Designing a minibinder against a GNAT family N-acetyltransferase

The target is a GNAT family N-acetyltransferase from Enterobacterales, or possibly one domain of it. The binder is a 72-residue miniprotein.

Target sequence: MKKLAEINVCTERLKLTPLKLGDARKLSELSNYKEITEKVDILTTPFTEEDAKKLLSCESGRDECFFGVFLNEDSTLVAVIGAHSDGHAVIEIGYWAHPAYKRKGYVSEAVKNLTTGIHQLYPDFKIIAECRLENLPSYLLLKKCGFISTGIAGHRPGRKILIWRKQ

Starting binder: MKELSMSEFIDLKRRELGPLYAEIGGKEFLEELERQEREHSDLTFTVEEAEEIIESMREEGEKELAALRASQ

The site centers on a target helix bearing L136, P137, Y139, L140 and K143, with nearby loop residues L133, E134 and G158 and strand residue K160. Below, residues numbered above 100 are the target's, and all others are the binder's.

All structures and binding outcomes here are computer predictions, and none is measured in an assay. Each design adds edits to the working design, the best so far, and is compared with it. The starting binder is the first working design.

Problem. What follows from Q36F in helix 2, T44V in the short strand and S56A in helix 3?

Solution. The design is a far poorer predicted binder and is dropped. Originally Q36 grazes E134 and L136, T44 has no lasting target contact, and S56 rests against L133. The variant cannot be placed reliably on the target, so its contacts offer no explanation.

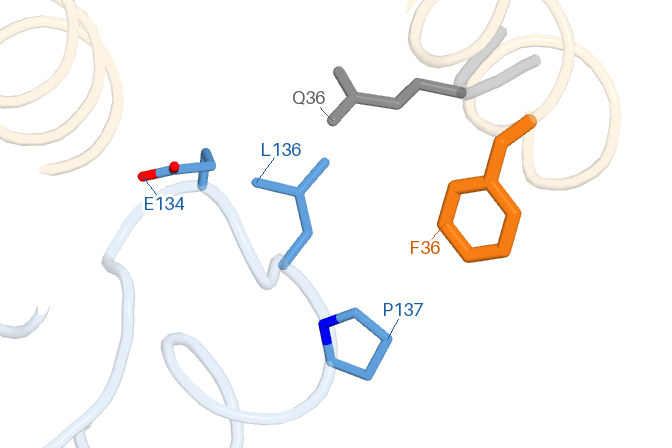
Q36F is overlaid on the earlier pose near E134, L136 and P137, with the old side chain gray, the new one orange and target residues blue. Dashes in these pictures mark polar contacts in a single prediction; the text counts only contacts that most of the models share.

Problem. How does the binder fare with Q36R in helix 2 and E49M and E60P in helix 3?

Solution. Predicted affinity is much lower, and the edits are discarded. E49 lies against Y139 and E60 against G158 in the working design, but the variant has no dependable binding mode. Proline lacks the backbone NH that a helix uses for hydrogen bonding, so P60 is one possible cause.

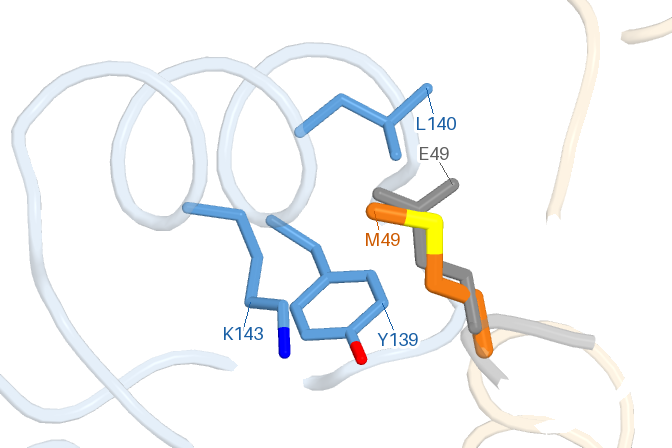
E49M is shown with Y139, L140 and K143.

Problem. What is the effect of H40K in helix 2, L43Y in the following loop and I53V in helix 3?

Solution. The calculation strongly disfavors them, so the starting binder stays. H40 meets P137, L43 meets L140, and I53 nestles among L133, E134 and Y139. No trustworthy complex emerges after the edits. A shorter valine might underfill the space at 53, though the edits cannot be judged separately.

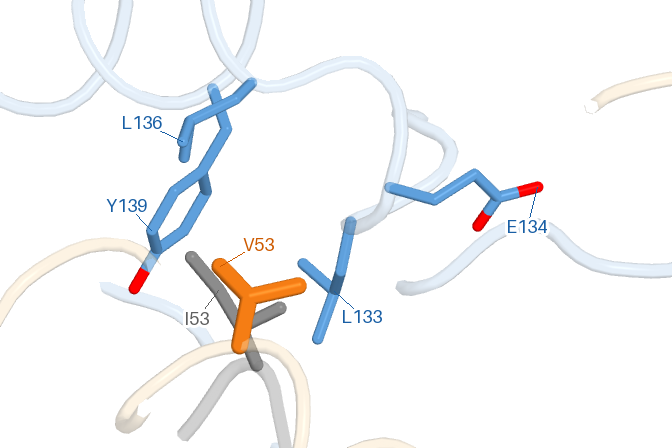
I53V is shown with L133, E134, L136 and Y139.

Problem. What happens when three acidic residues change, through E39R in helix 2 and E59K and E60Q in helix 3?

Solution. The set is predicted to be neutral and is not kept. Where E39 only brushes R103, R39 presses against it despite their like charges. K59 loses the salt bridge to K160, and Q60 leaves G158 to graze E134. The binder also repositions: M6, H40 and L43 lose their contacts, while K13 reaches L136 and L33 reaches L136 and P137. These gains may offset the losses.

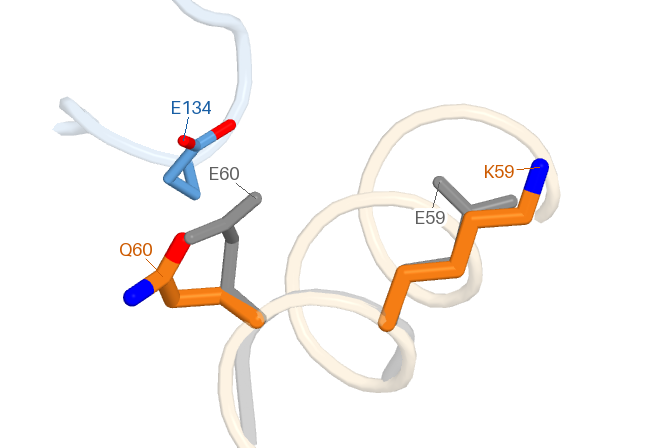
E60Q and E59K are shown with E134, with the old binder overlaid on the new pose.

Problem. What do L43V in the loop and E52R and E60K in helix 3 do?

Solution. They are predicted to be highly deleterious and are set aside. Beforehand, E52 hydrogen-bonds to Y139 and forms a salt bridge with K143, while L43 and E60 touch L140 and G158. The variant's placement is uncertain, but an arginine at 52 could plausibly be repelled by K143.

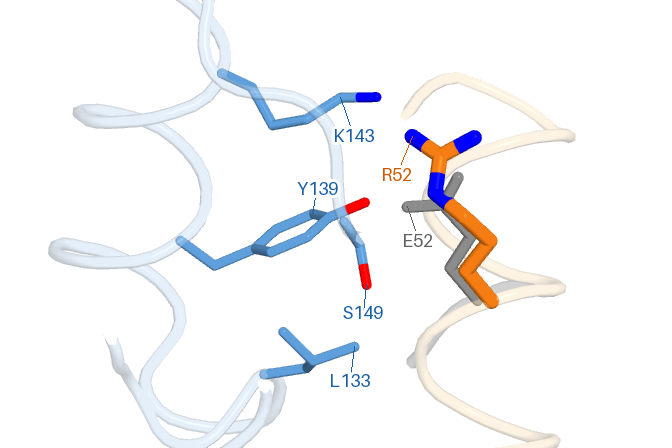
E52R is overlaid on the earlier pose beside L133, Y139, K143 and S149.

Problem. How does the calculation treat M6V, H40F and I54V, one edit in each helix?

Solution. This is a better predicted binder, and it becomes the working design. H40 touches just P137, whereas F40 spreads across L136, P137 and L140. V6 gives up the methionine's contact with L136, and position 54 stays out of the interface. Elsewhere, E39 gains a salt bridge to R103, and E49 takes over from E52 the hydrogen bond to Y139 and the salt bridge to K143. A nonpolar ring covering a nonpolar patch is a likely contributor, although it is not tested alone.

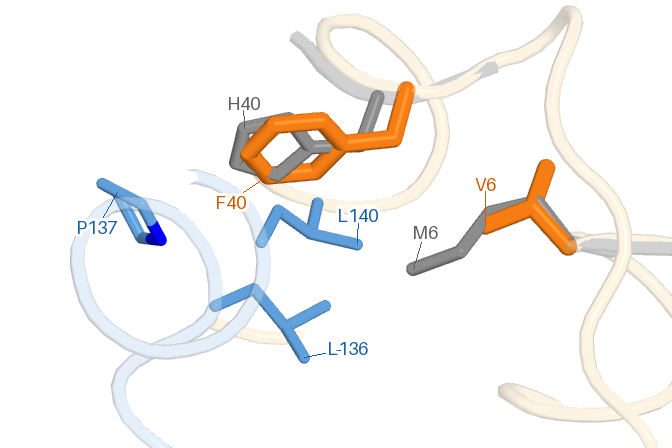
H40F and M6V are shown with L136, P137 and L140, with the old binder overlaid on the new pose.

Problem. What comes of E39Y in helix 2 with E49W and S56N in helix 3?

Solution. Predicted affinity is far lower, so the working design stands. S56 now only skims E134, G158 and K160, but E39 and E49 pair with R103 and K143. Uncharged aromatics cannot form those salt bridges, which may be why the model finds no convincing complex.

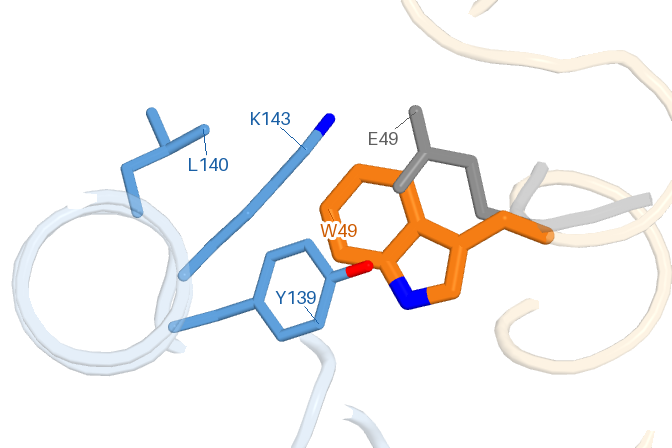
E49W is overlaid on the earlier pose beside Y139, L140 and K143.

Problem. How do E49A, E52D and I53Y, all in helix 3, affect the design?

Solution. They are heavily disfavored by the calculation and are dropped. In the working design E52 leans on L133 and hydrogen-bonds to S149, next to the contacts of E49 and I53. No reliable new contacts are available. Alanine cannot make the polar bonds of E49, aspartate may fall short of S149, and tyrosine may crowd position 53.

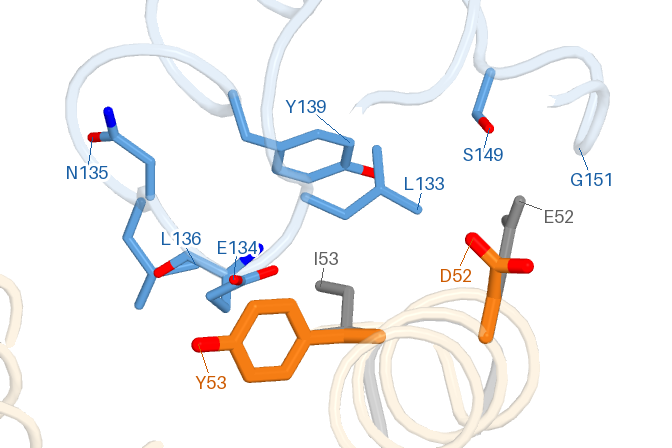
I53Y and E52D are overlaid on the earlier pose near L133, E134, Y139 and S149.

Problem. What results from L43Y in the loop with E59D and E60D in helix 3?

Solution. Predicted affinity is about the same, and the edits are not carried forward. Y43 touches L140 as leucine does. The shorter D59 loses K160, while D60 trades G158 for a salt bridge to R132, at the price of approaching the like charge of E134. The bridge from E39 to R103 also disappears. Evidently L43Y, present in an earlier disfavored set, can be tolerated in the model.

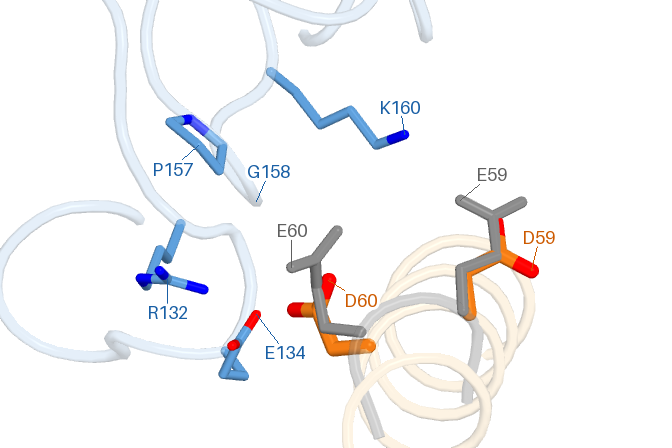
E60D and E59D are shown with R132, E134, P157, G158 and K160.

Problem. What about L43V in the loop, F45W in the strand and S56P in helix 3?

Solution. The result is a much poorer predicted binder, which is discarded. L43 and F45 ordinarily cover L140 and L136, and S56 sits lightly against the target. The variant cannot be positioned with confidence. Tryptophan may be too bulky at 45, or proline may distort the helix.

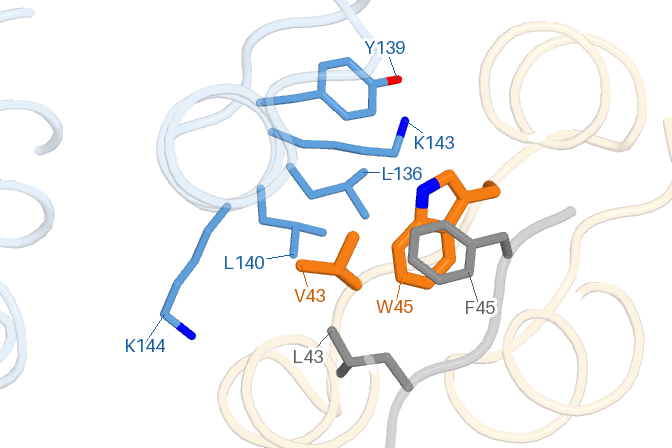
F45W and L43V are shown with L136, Y139, L140, K143 and K144.

Problem. How does the design respond to K13Y, F40Y and I53N, in helices 1, 2 and 3 respectively?

Solution. The calculation disfavors it by a wide margin, and it is not kept. The binder settles differently. Y40 keeps P137 but exchanges L136 and L140 for R103. N53 still touches L133 and Y139 and hydrogen-bonds to the L133 backbone, but loses E134. Y13, like the lysine before it, only grazes the target. F9 gains contact with L136, F29 with E134 and Q36 with the L136 backbone, but these apparently cannot make up for the lost polar bonds of E39 and E49.

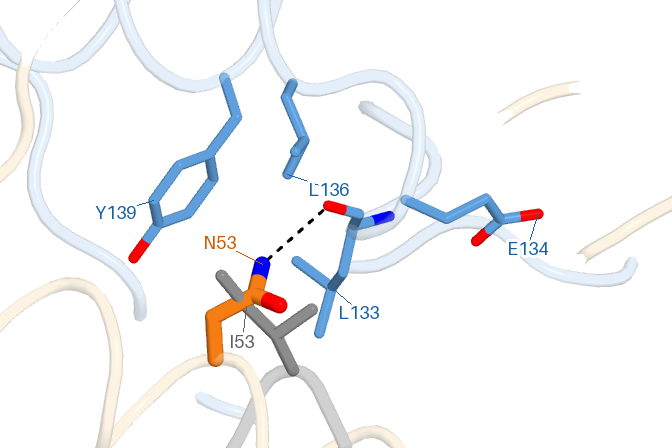
I53N is shown with L133, E134, L136 and Y139.

Problem. What is the outcome of Q36L and E39D in helix 2 with E60D in helix 3?

Solution. The edits are predicted to be strongly deleterious and are dropped. In the working design Q36 lies against L136 and hydrogen-bonds to the backbone of E134, E39 pairs with R103, and E60 touches G158. The variant yields no credible complex. Since E60D has appeared in a neutral set, suspicion falls more on the shortened acid at 39 or on leucine, whose side chain cannot hydrogen-bond.

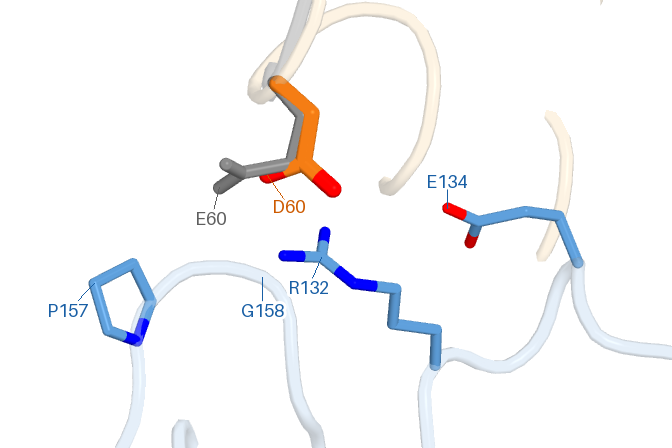
E60D is overlaid on the earlier pose beside R132, E134, P157 and G158.

Problem. What do F40Y in helix 2, S41A just after it and K63R in helix 3 bring?

Solution. Predicted affinity is higher, and this becomes the working design. Y40 keeps L136 and L140 while releasing P137. Position 41 remains away from the target, and R63 brushes P157 and G158, which K63 does not. E60 moves from G158 to a salt bridge with R132, and Q36 loses its hydrogen bond to E134. The contacts do not clearly explain the gain, but they suggest that F40Y alone does not account for the earlier loss alongside K13Y and I53N.

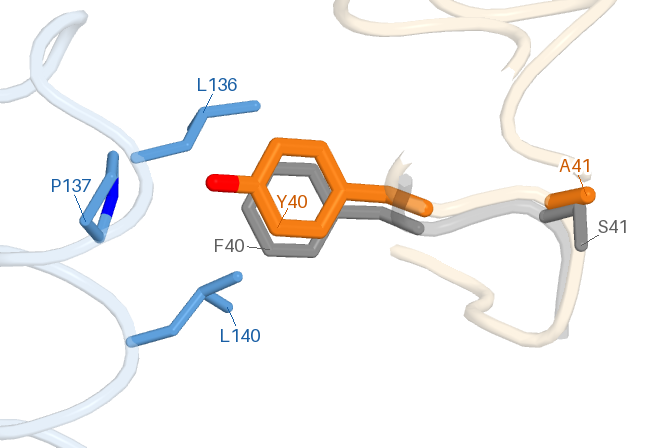
F40Y and S41A are shown with L136, P137 and L140.

Problem. What happens when E52K, S56K and E60R add positive charge along helix 3?

Solution. The variant is a far poorer predicted binder and is set aside. E52 normally bonds to S149, S56 sits close to K160, and E60 pairs with R132. With no dependable structure for the variant, repulsion from K160 and R132 is a reasonable but unconfirmed explanation.

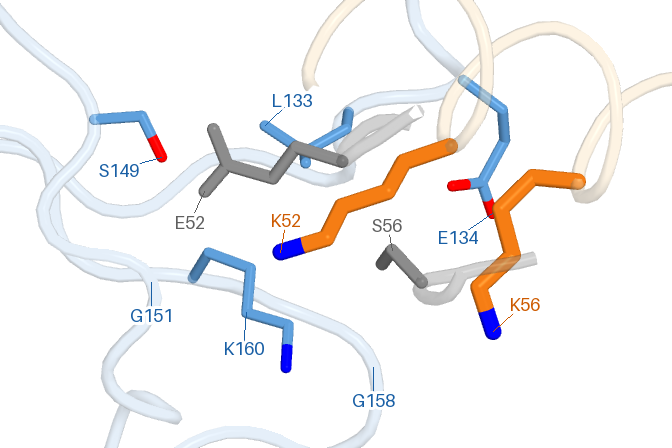
E52K and S56K are shown with L133, E134, S149, G151, G158 and K160.

Problem. How do two reversions, V6M in helix 1 and Y40F in helix 2, fare with L43E in the loop?

Solution. Together they are predicted to be beneficial and form the new working design. M6 regains L136, and F40 adds P137 back to L136 and L140. E43 still lies against L140, presumably through the nonpolar stem of its side chain. F45 also reaches L140, and E49 rests against Y139. Fuller coverage of the target helix may explain the gain, though no single edit can claim it.

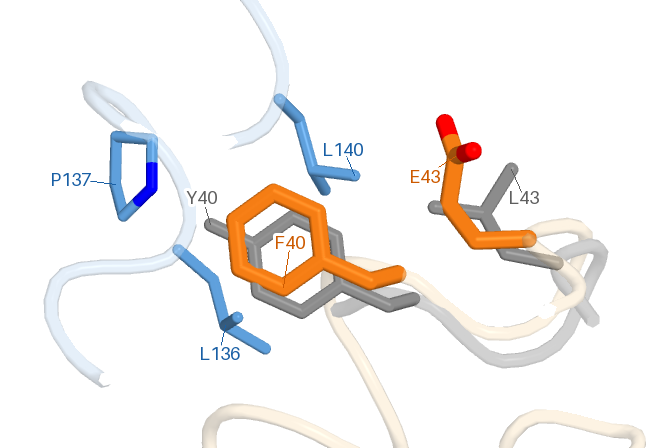
Y40F and L43E are shown with L136, P137 and L140.

Problem. What is the effect of E23Q in helix 1 with G26A and E39D in helix 2?

Solution. The calculation finds essentially no difference, so the working design is unchanged. Positions 23 and 26 stay clear of the target, and D39 keeps the salt bridge to R103. Either acid can evidently serve here, which points toward Q36L, or the combination, in the earlier disfavored set containing E39D.

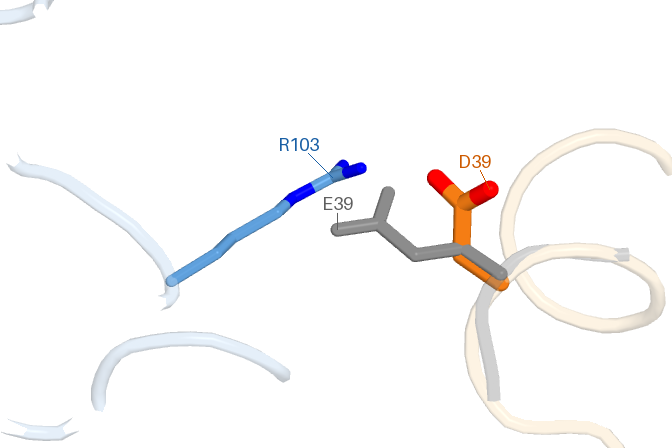
E39D is shown with R103.

The best design overall is the one produced by V6M, Y40F and L43E. It is a far better predicted binder than the start, and its interface is modelled with confidence. Its net edits are H40F, S41A, L43E, I54V and K63R.

Final binder: MKELSMSEFIDLKRRELGPLYAEIGGKEFLEELERQEREFADETFTVEEAEEIVESMREEGERELAALRASQ

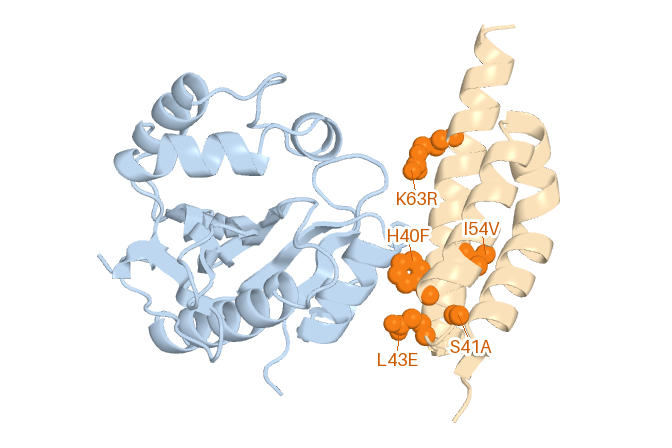
The final complex is shown with the target pale blue, the binder pale orange and side chains that differ from the start as orange spheres.

For this target, the predictions favor nonpolar cover over L136, P137 and L140. That comes from an aromatic ring at 40 (phenylalanine, or tyrosine in some settings), together with F45 and M6. Position 43 touches L140 and accepts leucine, tyrosine or glutamate. Alongside, I53 fits against L133, E134 and Y139, and M57 against E134.

Around this core, the predictions favor acidic side chains: glutamate or aspartate at 39 for R103, E49 for Y139 and K143, and E52 for S149. E59 pairs with K160, although neutral designs lose that bridge.

The calculations argue against replacing Q36, F45, E49, E52, I53 or S56, and against valine at 43, proline in helix 3 or several positive charges along its contact face from 52 to 60. Each of these appears only in strongly disfavored designs, but always with other edits, so the blame for any one of them remains an inference.